Interviewer: The target is a bacterial YbjN domain-containing protein: MITDFLHKCGDTDKEFVSENEWWVVSGSVKVQIFLTNMEENAELVVAANLFPYPEQNAEVNAYVLKLNGTLKLKGVSFGIRNQHLILSYIRPVQGLDPGELEWIIASIAVIADEYDDFLIEKFKL

The starting nanobody, numbered sequentially along its chain, is: QVQLQESGGGLVQAGGSLRLSCAGSGRGYILVTFAWFRQAPGKEREFVSSINLQFDVIVYRDSVKGRFTIARDNAANAVYLQMNSLKPEDTAVYYCAAAVINVVKTYWGQGTQVTVSS

In silico complex, binder last:
């Protein structure tokens, strides 16, 4: 299902890392897609890795936490994983359709593109 | 370039155990996913297990669930595959694969032979 969606998603570079993980390029953003297991109760995770974030910055953390509490991110959230600031969207895989997956990938990419350089410049990162 | 090296393969009797390791080498790379695949002669390569290190997600092929365990080696940029209760049908060349953060490419090792005798 996900593999078939990605083959149909047009003109982007794609890589199928395993049966449960894919990487695609959307605009200038590298988007990671994976399933939490191979069963019907799996969750879909779509994520972008914005920049290295090995040390806490209280002003950045407060800023992005506040953004997570708004409607600006349309269900996408900032987080910290593997010493990176990331954006992610997580939902059950059940009931997912092609248009919804495409919308999630595009939303992650647009928001990542909007905030990547902005946060670096604003907070001198 | 990331280079992957598998080790730990060999000959074992049915019901026995083996532990495979996959180590990545290279500078400036952050590995986010390791996967194990296997290929028996005359068959297509098939998925065995994966670990996404960023989100701590582990997946297994159904036929190996409960017998195989994939885990991170915290002391190295590496993972291992613990294979218990081995069966002759597990005989194959086992390959490690990996993904690097923000790199749309899969890196492959050279493979290690696992042979399970009756």
């Amino acid at each position: 299902m996900i593999t078939d969606f990605l083959h149909k998603c047009g003109d982007t570079d794609k890589e199928f890392v395993s049966e449960n993980e894919w990487w695609v390029v959307s605009g200038s953003v590298k988007v990671q897609i994976f399933l939490t297991n191979m069963e019907e109760n799996a969750e879909l995770v779509v994520a972008a890795n914005l920049f290295p974030y090995p040390e806490q910055n209280a002003e950045v953390n407060a800023y992005v936490l506040k953004l997570n509490g708004t409607l600006k991110l349309k269900g996408v959230s900032f987080g910290i994983r593997n010493q990176h600031l990331i954006l992610s969207y997580i939902r059950p895989v059940q009931g997912l359709d092609p248009g919804e997956l495409e919308w999630i990938i595009a939303s992650i990419a647009v928001i990542a593109d909007e905030y990547d350089d902005f946060l670096i410049e604003k907070f001198k990162l | 370039q990331v280079q992957l090296q598998e080790s730990g393969g060999g000959l074992v009797q049915a019901g026995g155990s083996l532990r495979l390791s996959c180590a990545g080498s290279g500078r400036g790379y952050i590995l986010v996913t390791f996967a194990w695949f296997r290929q028996a002669p005359g068959k297509e390569r098939e998925f065995v297990s994966s670990i996404n290190l960023q989100f701590d997600v582990i997946v297994y092929r159904d036929s190996v669930k409960g017998r195989f365990t994939i885990a991170r080696d915290n002391a190295a940029n590496a993972v291992y595959l613990q294979m218990n209760s081995l069966k002759p049908e597990d005989t194959a060349v086992y390959y490690c694969a990996a993904a690097v953060i923000n790199v749309v490419k899969t890196y492959w090792g050279q493979g290690t032979q696992v042979t399970v005798s009756s």

All structures and binding effects here are computed, and would need experiments to confirm them.

If you tried T33V, Q54W and N102L in the binder, what would you anticipate?

Designer: A large predicted decline, with no reliable placement on the target. Each original side chain makes a hydrogen bond: T33 in CDR1 to target E21, Q54 in CDR2 to target N49, and N102 in CDR3 to that residue's backbone. More hydrophobic replacements may forfeit these bonds, though no single change can be blamed.

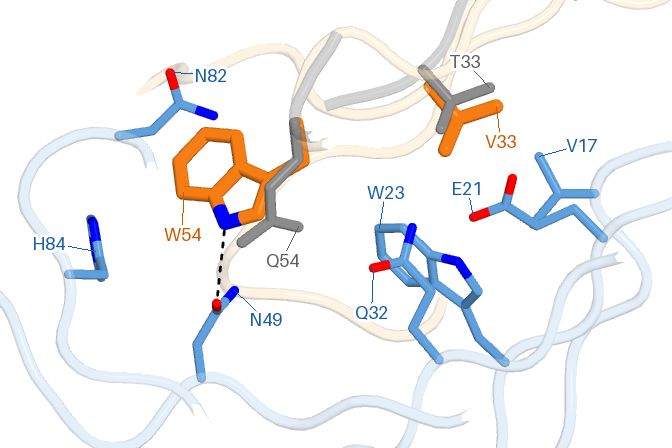
Q54W and T33V near target E21, N49 and N82, with old side chains gray, new ones orange and target residues blue. The close-ups each come from a single predicted structure, whose polar contacts are dashed; the text goes by what most predictions agree on, which may be fewer bonds.

Interviewer: Is it correct to say that I101W outperforms the template, our best design so far?

Designer: No, it is predicted to underperform. In CDR3, both isoleucine and tryptophan rest against target N49 and H84. Elsewhere, binder N52 gains a hydrogen bond to target Q32, while binder V104 loses contact with target W23. The larger ring finds no new partner and may displace the loop.

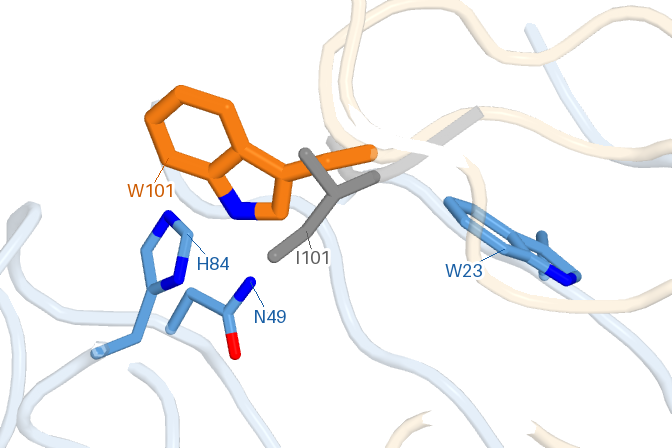
I101W beside target W23, N49 and H84.

Interviewer: Would F55I with V57P hurt how this binder sticks?

Designer: Yes, it's predicted to hurt badly, leaving no dependable model of the complex. Binder F55 sits among target F34, V45, A47, R81 and I86, and its CDR2 neighbor V57 touches target F34 and T36. Isoleucine may underfill that pocket, or proline may distort the backbone.

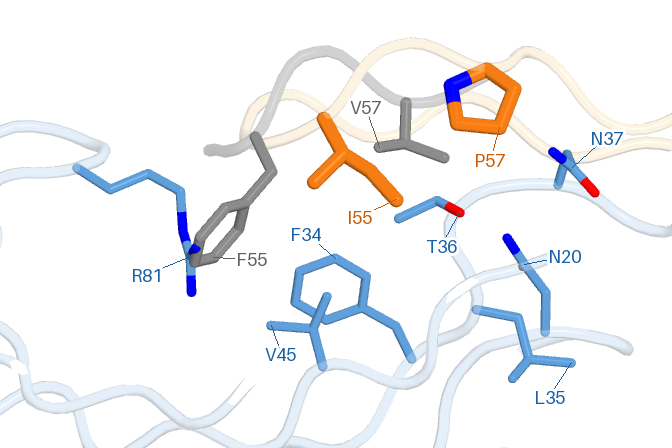
F55I and V57P near target F34, T36, V45 and R81.

Interviewer: Is the binder worse than the template after V57I?

Designer: No, it is expected to bind about the same. Isoleucine meets target F34 and T36 just as valine does, so the extra carbon seems to add nothing. The template keeps valine.

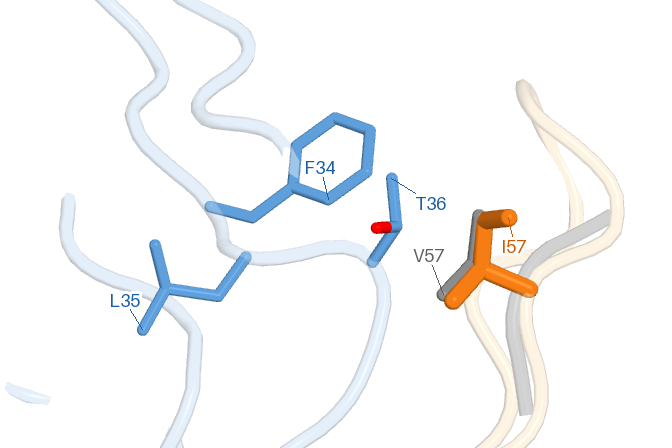
V57I beside target F34, L35 and T36.

Interviewer: What would you anticipate from A99E?

Designer: A decline in predicted binding. This CDR3 alanine touches target V17. Glutamate keeps that contact and adds a hydrogen bond to target W23 and a salt bridge to K30. Two backbone hydrogen bonds also appear elsewhere, but binder V104 loses target K14 and E15. Perhaps stripping water from a charged group costs more than the new bonds repay.

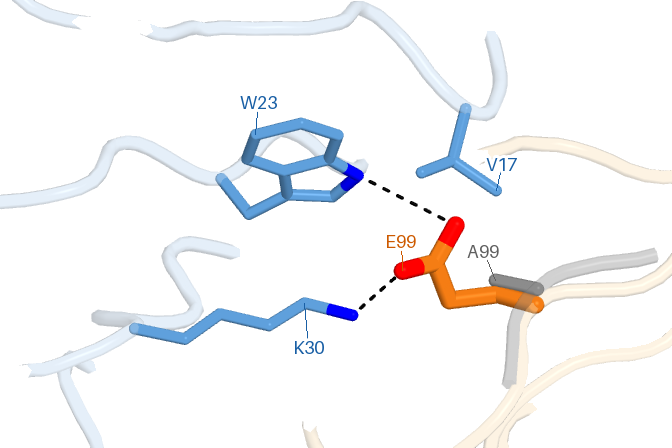
A99E among target V17, W23 and K30.

Interviewer: Does a design with A35Y, Q54S and V104L outperform the template?

Designer: No, it is computed to do far worse, and its position on the target becomes uncertain. Binder A35 only grazes target S18, but tyrosine may not fit there. Serine may be too short to replace Q54 against target N49, R81 and N82, and leucine reshapes V104's contact with target K14, E15, W23 and K30. Any of these could be responsible.

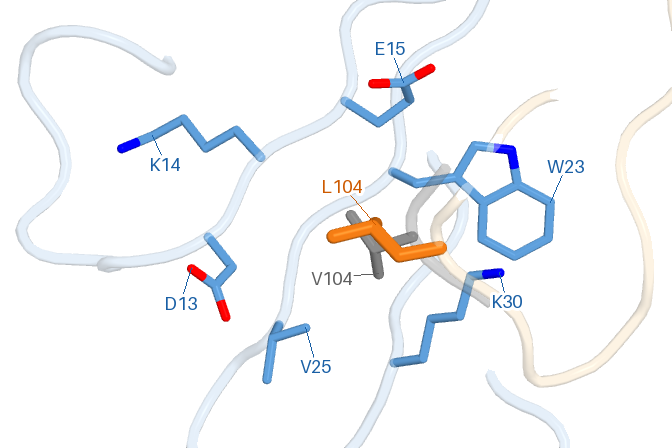
V104L near target K14, E15, W23 and K30.

Interviewer: Would F55W hurt binding?

Designer: No, it is predicted to help, and this becomes the template. Tryptophan keeps target F34, V45, R81 and I86, trading A47 for S88. Binder Q54 gains a backbone hydrogen bond to target R81 and binder V104 reaches target V25, though binder N52 loses target F34. The broader ring probably fills this largely hydrophobic pocket more fully.

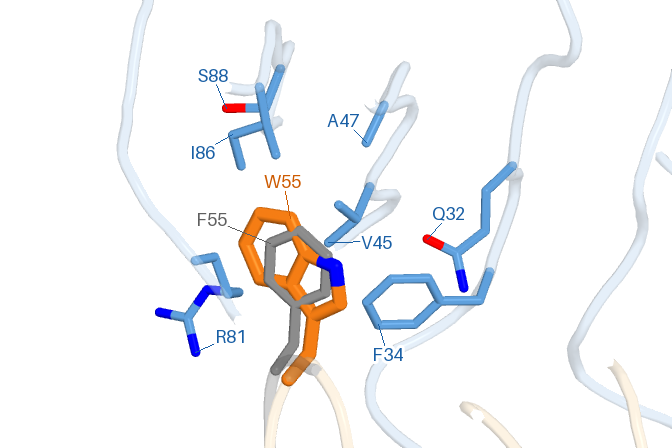
F55W among target F34, V45, R81, I86 and S88.

Interviewer: Is that template a worse binder after V104P?

Designer: Yes, it is modelled to bind worse. Proline retains target W23, V25 and K30 but gives up valine's contacts with K14 and E15. The smaller footprint, or a more constrained CDR3 backbone, could explain it.

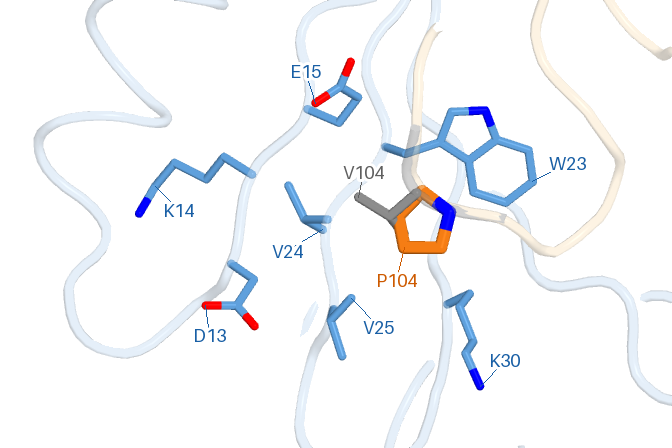
V104P near target K14, E15, W23, V25 and K30.

Interviewer: If you tried N102F, what would you expect?

Designer: A large predicted decline. Phenylalanine lies against target N49, L50 and H84, and other binder residues gain contacts with target W23 and K30. But the ring cannot make asparagine's hydrogen bond to the target N49 backbone, which may matter more in this template.

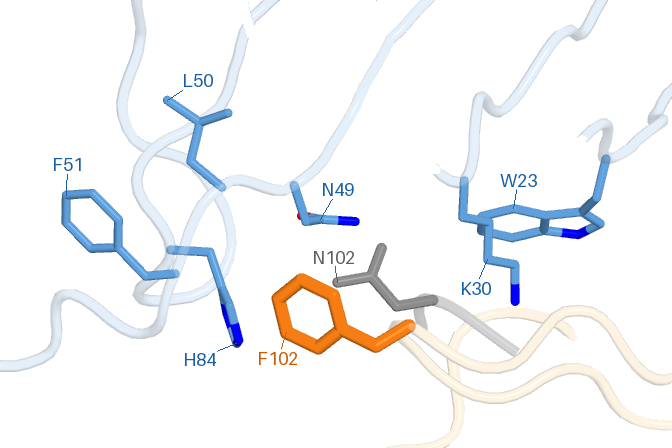
N102F beside target N49, L50 and H84.

Interviewer: Is it fair to say that T33S, N102R and V104R together beat the template?

Designer: No, the prediction is far worse, with no credible bound arrangement. Serine keeps a hydroxyl like the one binder T33 offers target E21, but lacks the methyl group. The arginines replace a hydrogen bond to target N49 and a compact contact around target W23. Their bulk, or their charge near target K30, might be the trouble.

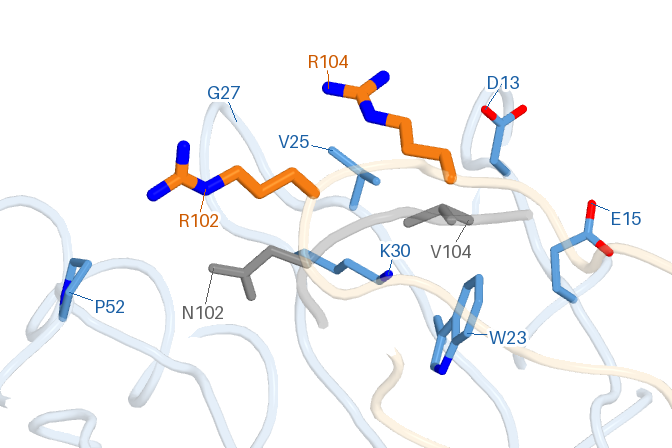
V104R and N102R near target E15, W23, V25 and K30.

Interviewer: Would V57T, V59H and T106R hurt how it sticks?

Designer: Yes, severely, according to the prediction, which gives no trustworthy complex. Binder V57 covers target F34 and T36, binder V59 covers target N20 and M38, and both become more polar. Arginine might seem suited to target E15, but T106 in CDR3 already holds that residue through backbone and side-chain hydrogen bonds. The three effects can't be separated.

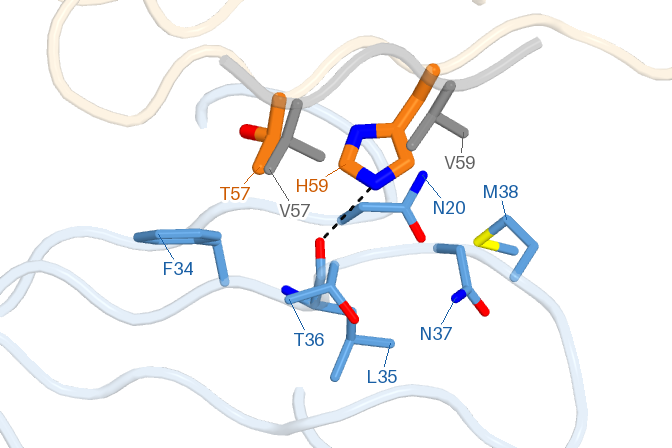
V59H and V57T near target N20, F34, T36 and M38.

Interviewer: Is the binder worse after V57I, V104I and K105R?

Designer: Yes, predicted binding is far worse, although all three are conservative. Binder position 57 keeps its partners, position 105 still only brushes target E15, and I104 adds target D13 and V24. Binder N102 loses its hydrogen bond to target N49, hinting at a shifted CDR3, but the contacts don't clearly explain so large a drop.

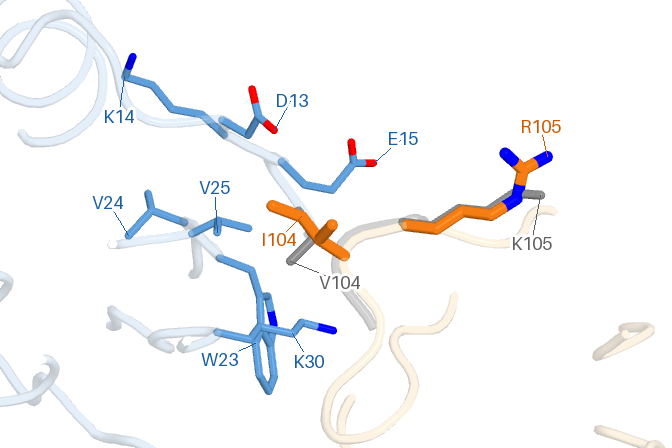
V104I and K105R near target D13, E15, W23 and V24.

Interviewer: What would you anticipate from A97R, A99S and V104P?

Designer: A predicted improvement, and all three enter the template. At the base of CDR3, A97 has no lasting contact, whereas arginine forms a salt bridge with target E15 and hydrogen bonds to the backbone of F16 and V17. Binder S99 still touches target V17, and P104 keeps only target W23. Binder F37 gains target F16, and binder V100 and V103 make backbone hydrogen bonds to target K30, while binder N102 loses its bond to target N49 and binder T106 its backbone bond to target E15. Since V104P alone is unfavorable, arginine is a plausible driver, but this design doesn't isolate it.

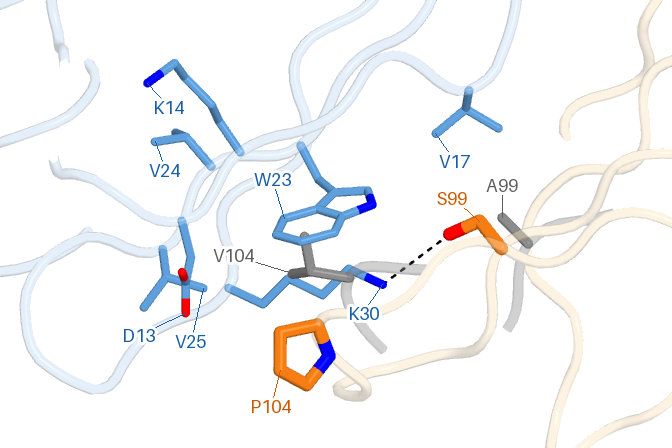
V104P and A99S near target V17, W23 and K30.

Interviewer: Does S99K outperform this new template?

Designer: No, it is predicted to fall far short, without a convincing placement. Serine fits against target V17, where lysine may be too long and may repel target K30. Along with the glutamate result, this suggests that binder position 99 suits a small, uncharged residue.

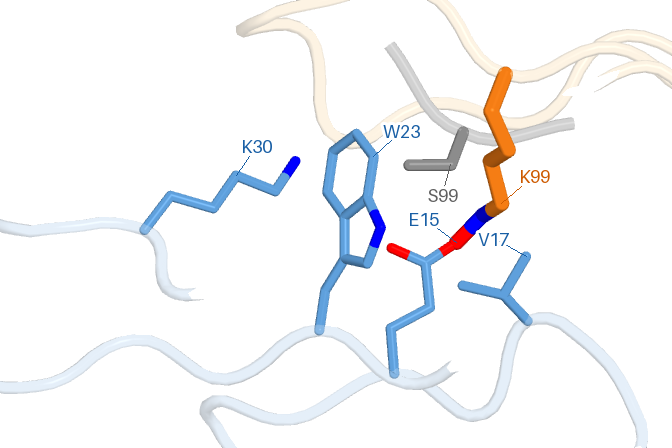
S99K among target E15, V17, W23 and K30.

Interviewer: Would T33I with V59A hurt?

Designer: Yes, it's expected to hurt greatly, and the bound structure is too uncertain to read. Isoleucine lacks the hydroxyl that binder T33 presents to target E21, and alanine would cover less of target N20 and M38 than valine does. Either loss could matter.

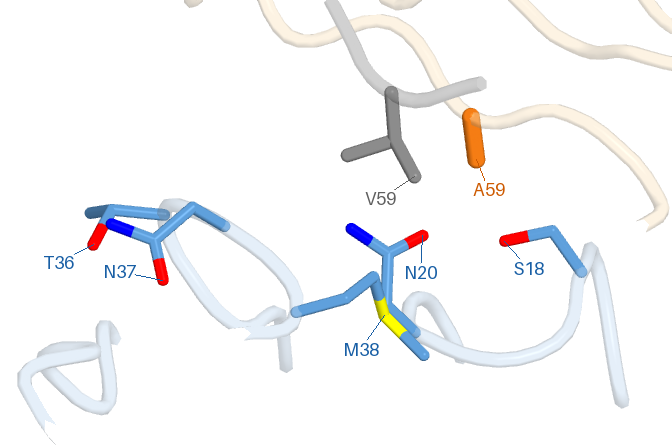
V59A near target N20, T36 and M38.

Interviewer: Is the binder worse than the template after R97F and P104M?

Designer: Yes, it is computed to bind far worse. Phenylalanine touches target V17 but loses arginine's salt bridge and its hydrogen bonds to the target backbone. Methionine extends from target W23 to V25 and K30, amid mixed gains and losses elsewhere. The extra packing apparently can't replace the polar network, though methionine could also share the blame.

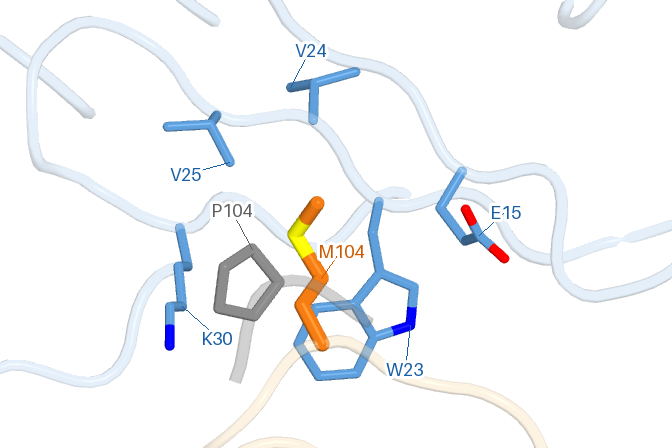
P104M beside target W23, V25 and K30.

Interviewer: If you tried L31I with N102F, what would you anticipate?

Designer: An improvement in predicted binding, so both are kept. Binder position 31 in CDR1 has no persistent contact before or after. Binder N102 now only skims target K30 and N49, while phenylalanine settles against N49, L50 and H84. Binder W55 also gains a hydrogen bond to target Q32 and contact with I90. Unlike in the earlier N102F design, asparagine has no hydrogen bond to lose, which may explain the reversal, although L31I could contribute indirectly.

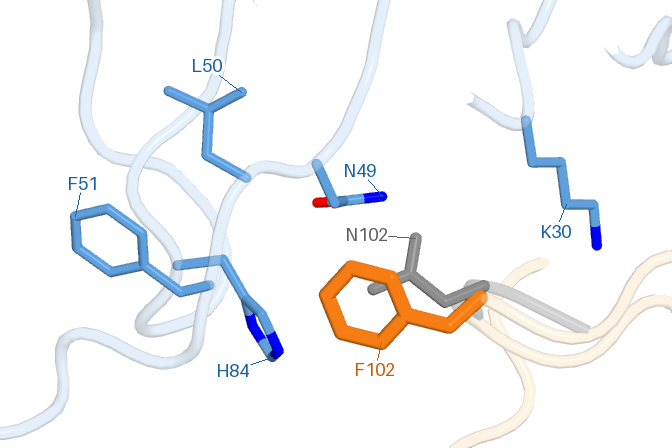
N102F near target K30, N49, L50 and H84.

Interviewer: Which design is best overall?

Designer: That one, carrying L31I, F55W, A97R, A99S, N102F and V104P. It is predicted to bind far better than the start, with a confidently modelled interface. Its sequence is: QVQLQESGGGLVQAGGSLRLSCAGSGRGYIIVTFAWFRQAPGKEREFVSSINLQWDVIVYRDSVKGRFTIARDNAANAVYLQMNSLKPEDTAVYYCRASVIFVPKTYWGQGTQVTVSS

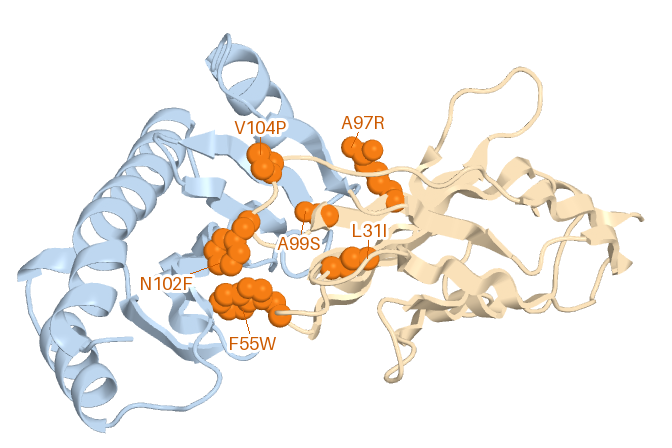
The final complex, with the target pale blue, the binder pale orange and side chains that differ from the start as orange spheres.

Interviewer: What does this target want from a binder?

Designer: The predictions favor a large aromatic at binder position 55, in the pocket around target F34, V45 and I86. Tryptophan there is the only gain traced to a single change. In combination with other changes, they favor arginine at binder 97, pairing with target E15 and the adjacent strand backbone, and phenylalanine at binder 102 against target N49, L50 and H84.

The favored designs also keep binder T33, S50, N52 and Q54 as polar partners for target N20, E21 and N49, and binder T106 for target E15. Framework F37 and F47 cover the target from F16 to E19, with medium hydrophobic side chains at binder 57, 59 and 101 completing the packing.

The predictions argue against long, charged residues at binder 99, tryptophan at 101, and combinations that strip out established hydrogen bonds without replacing them. More contacts alone don't assure better predicted binding. CDR3 is best judged as a whole, since proline at 104 and phenylalanine at 102 each score poorly alone in an earlier template, yet both belong to the best design.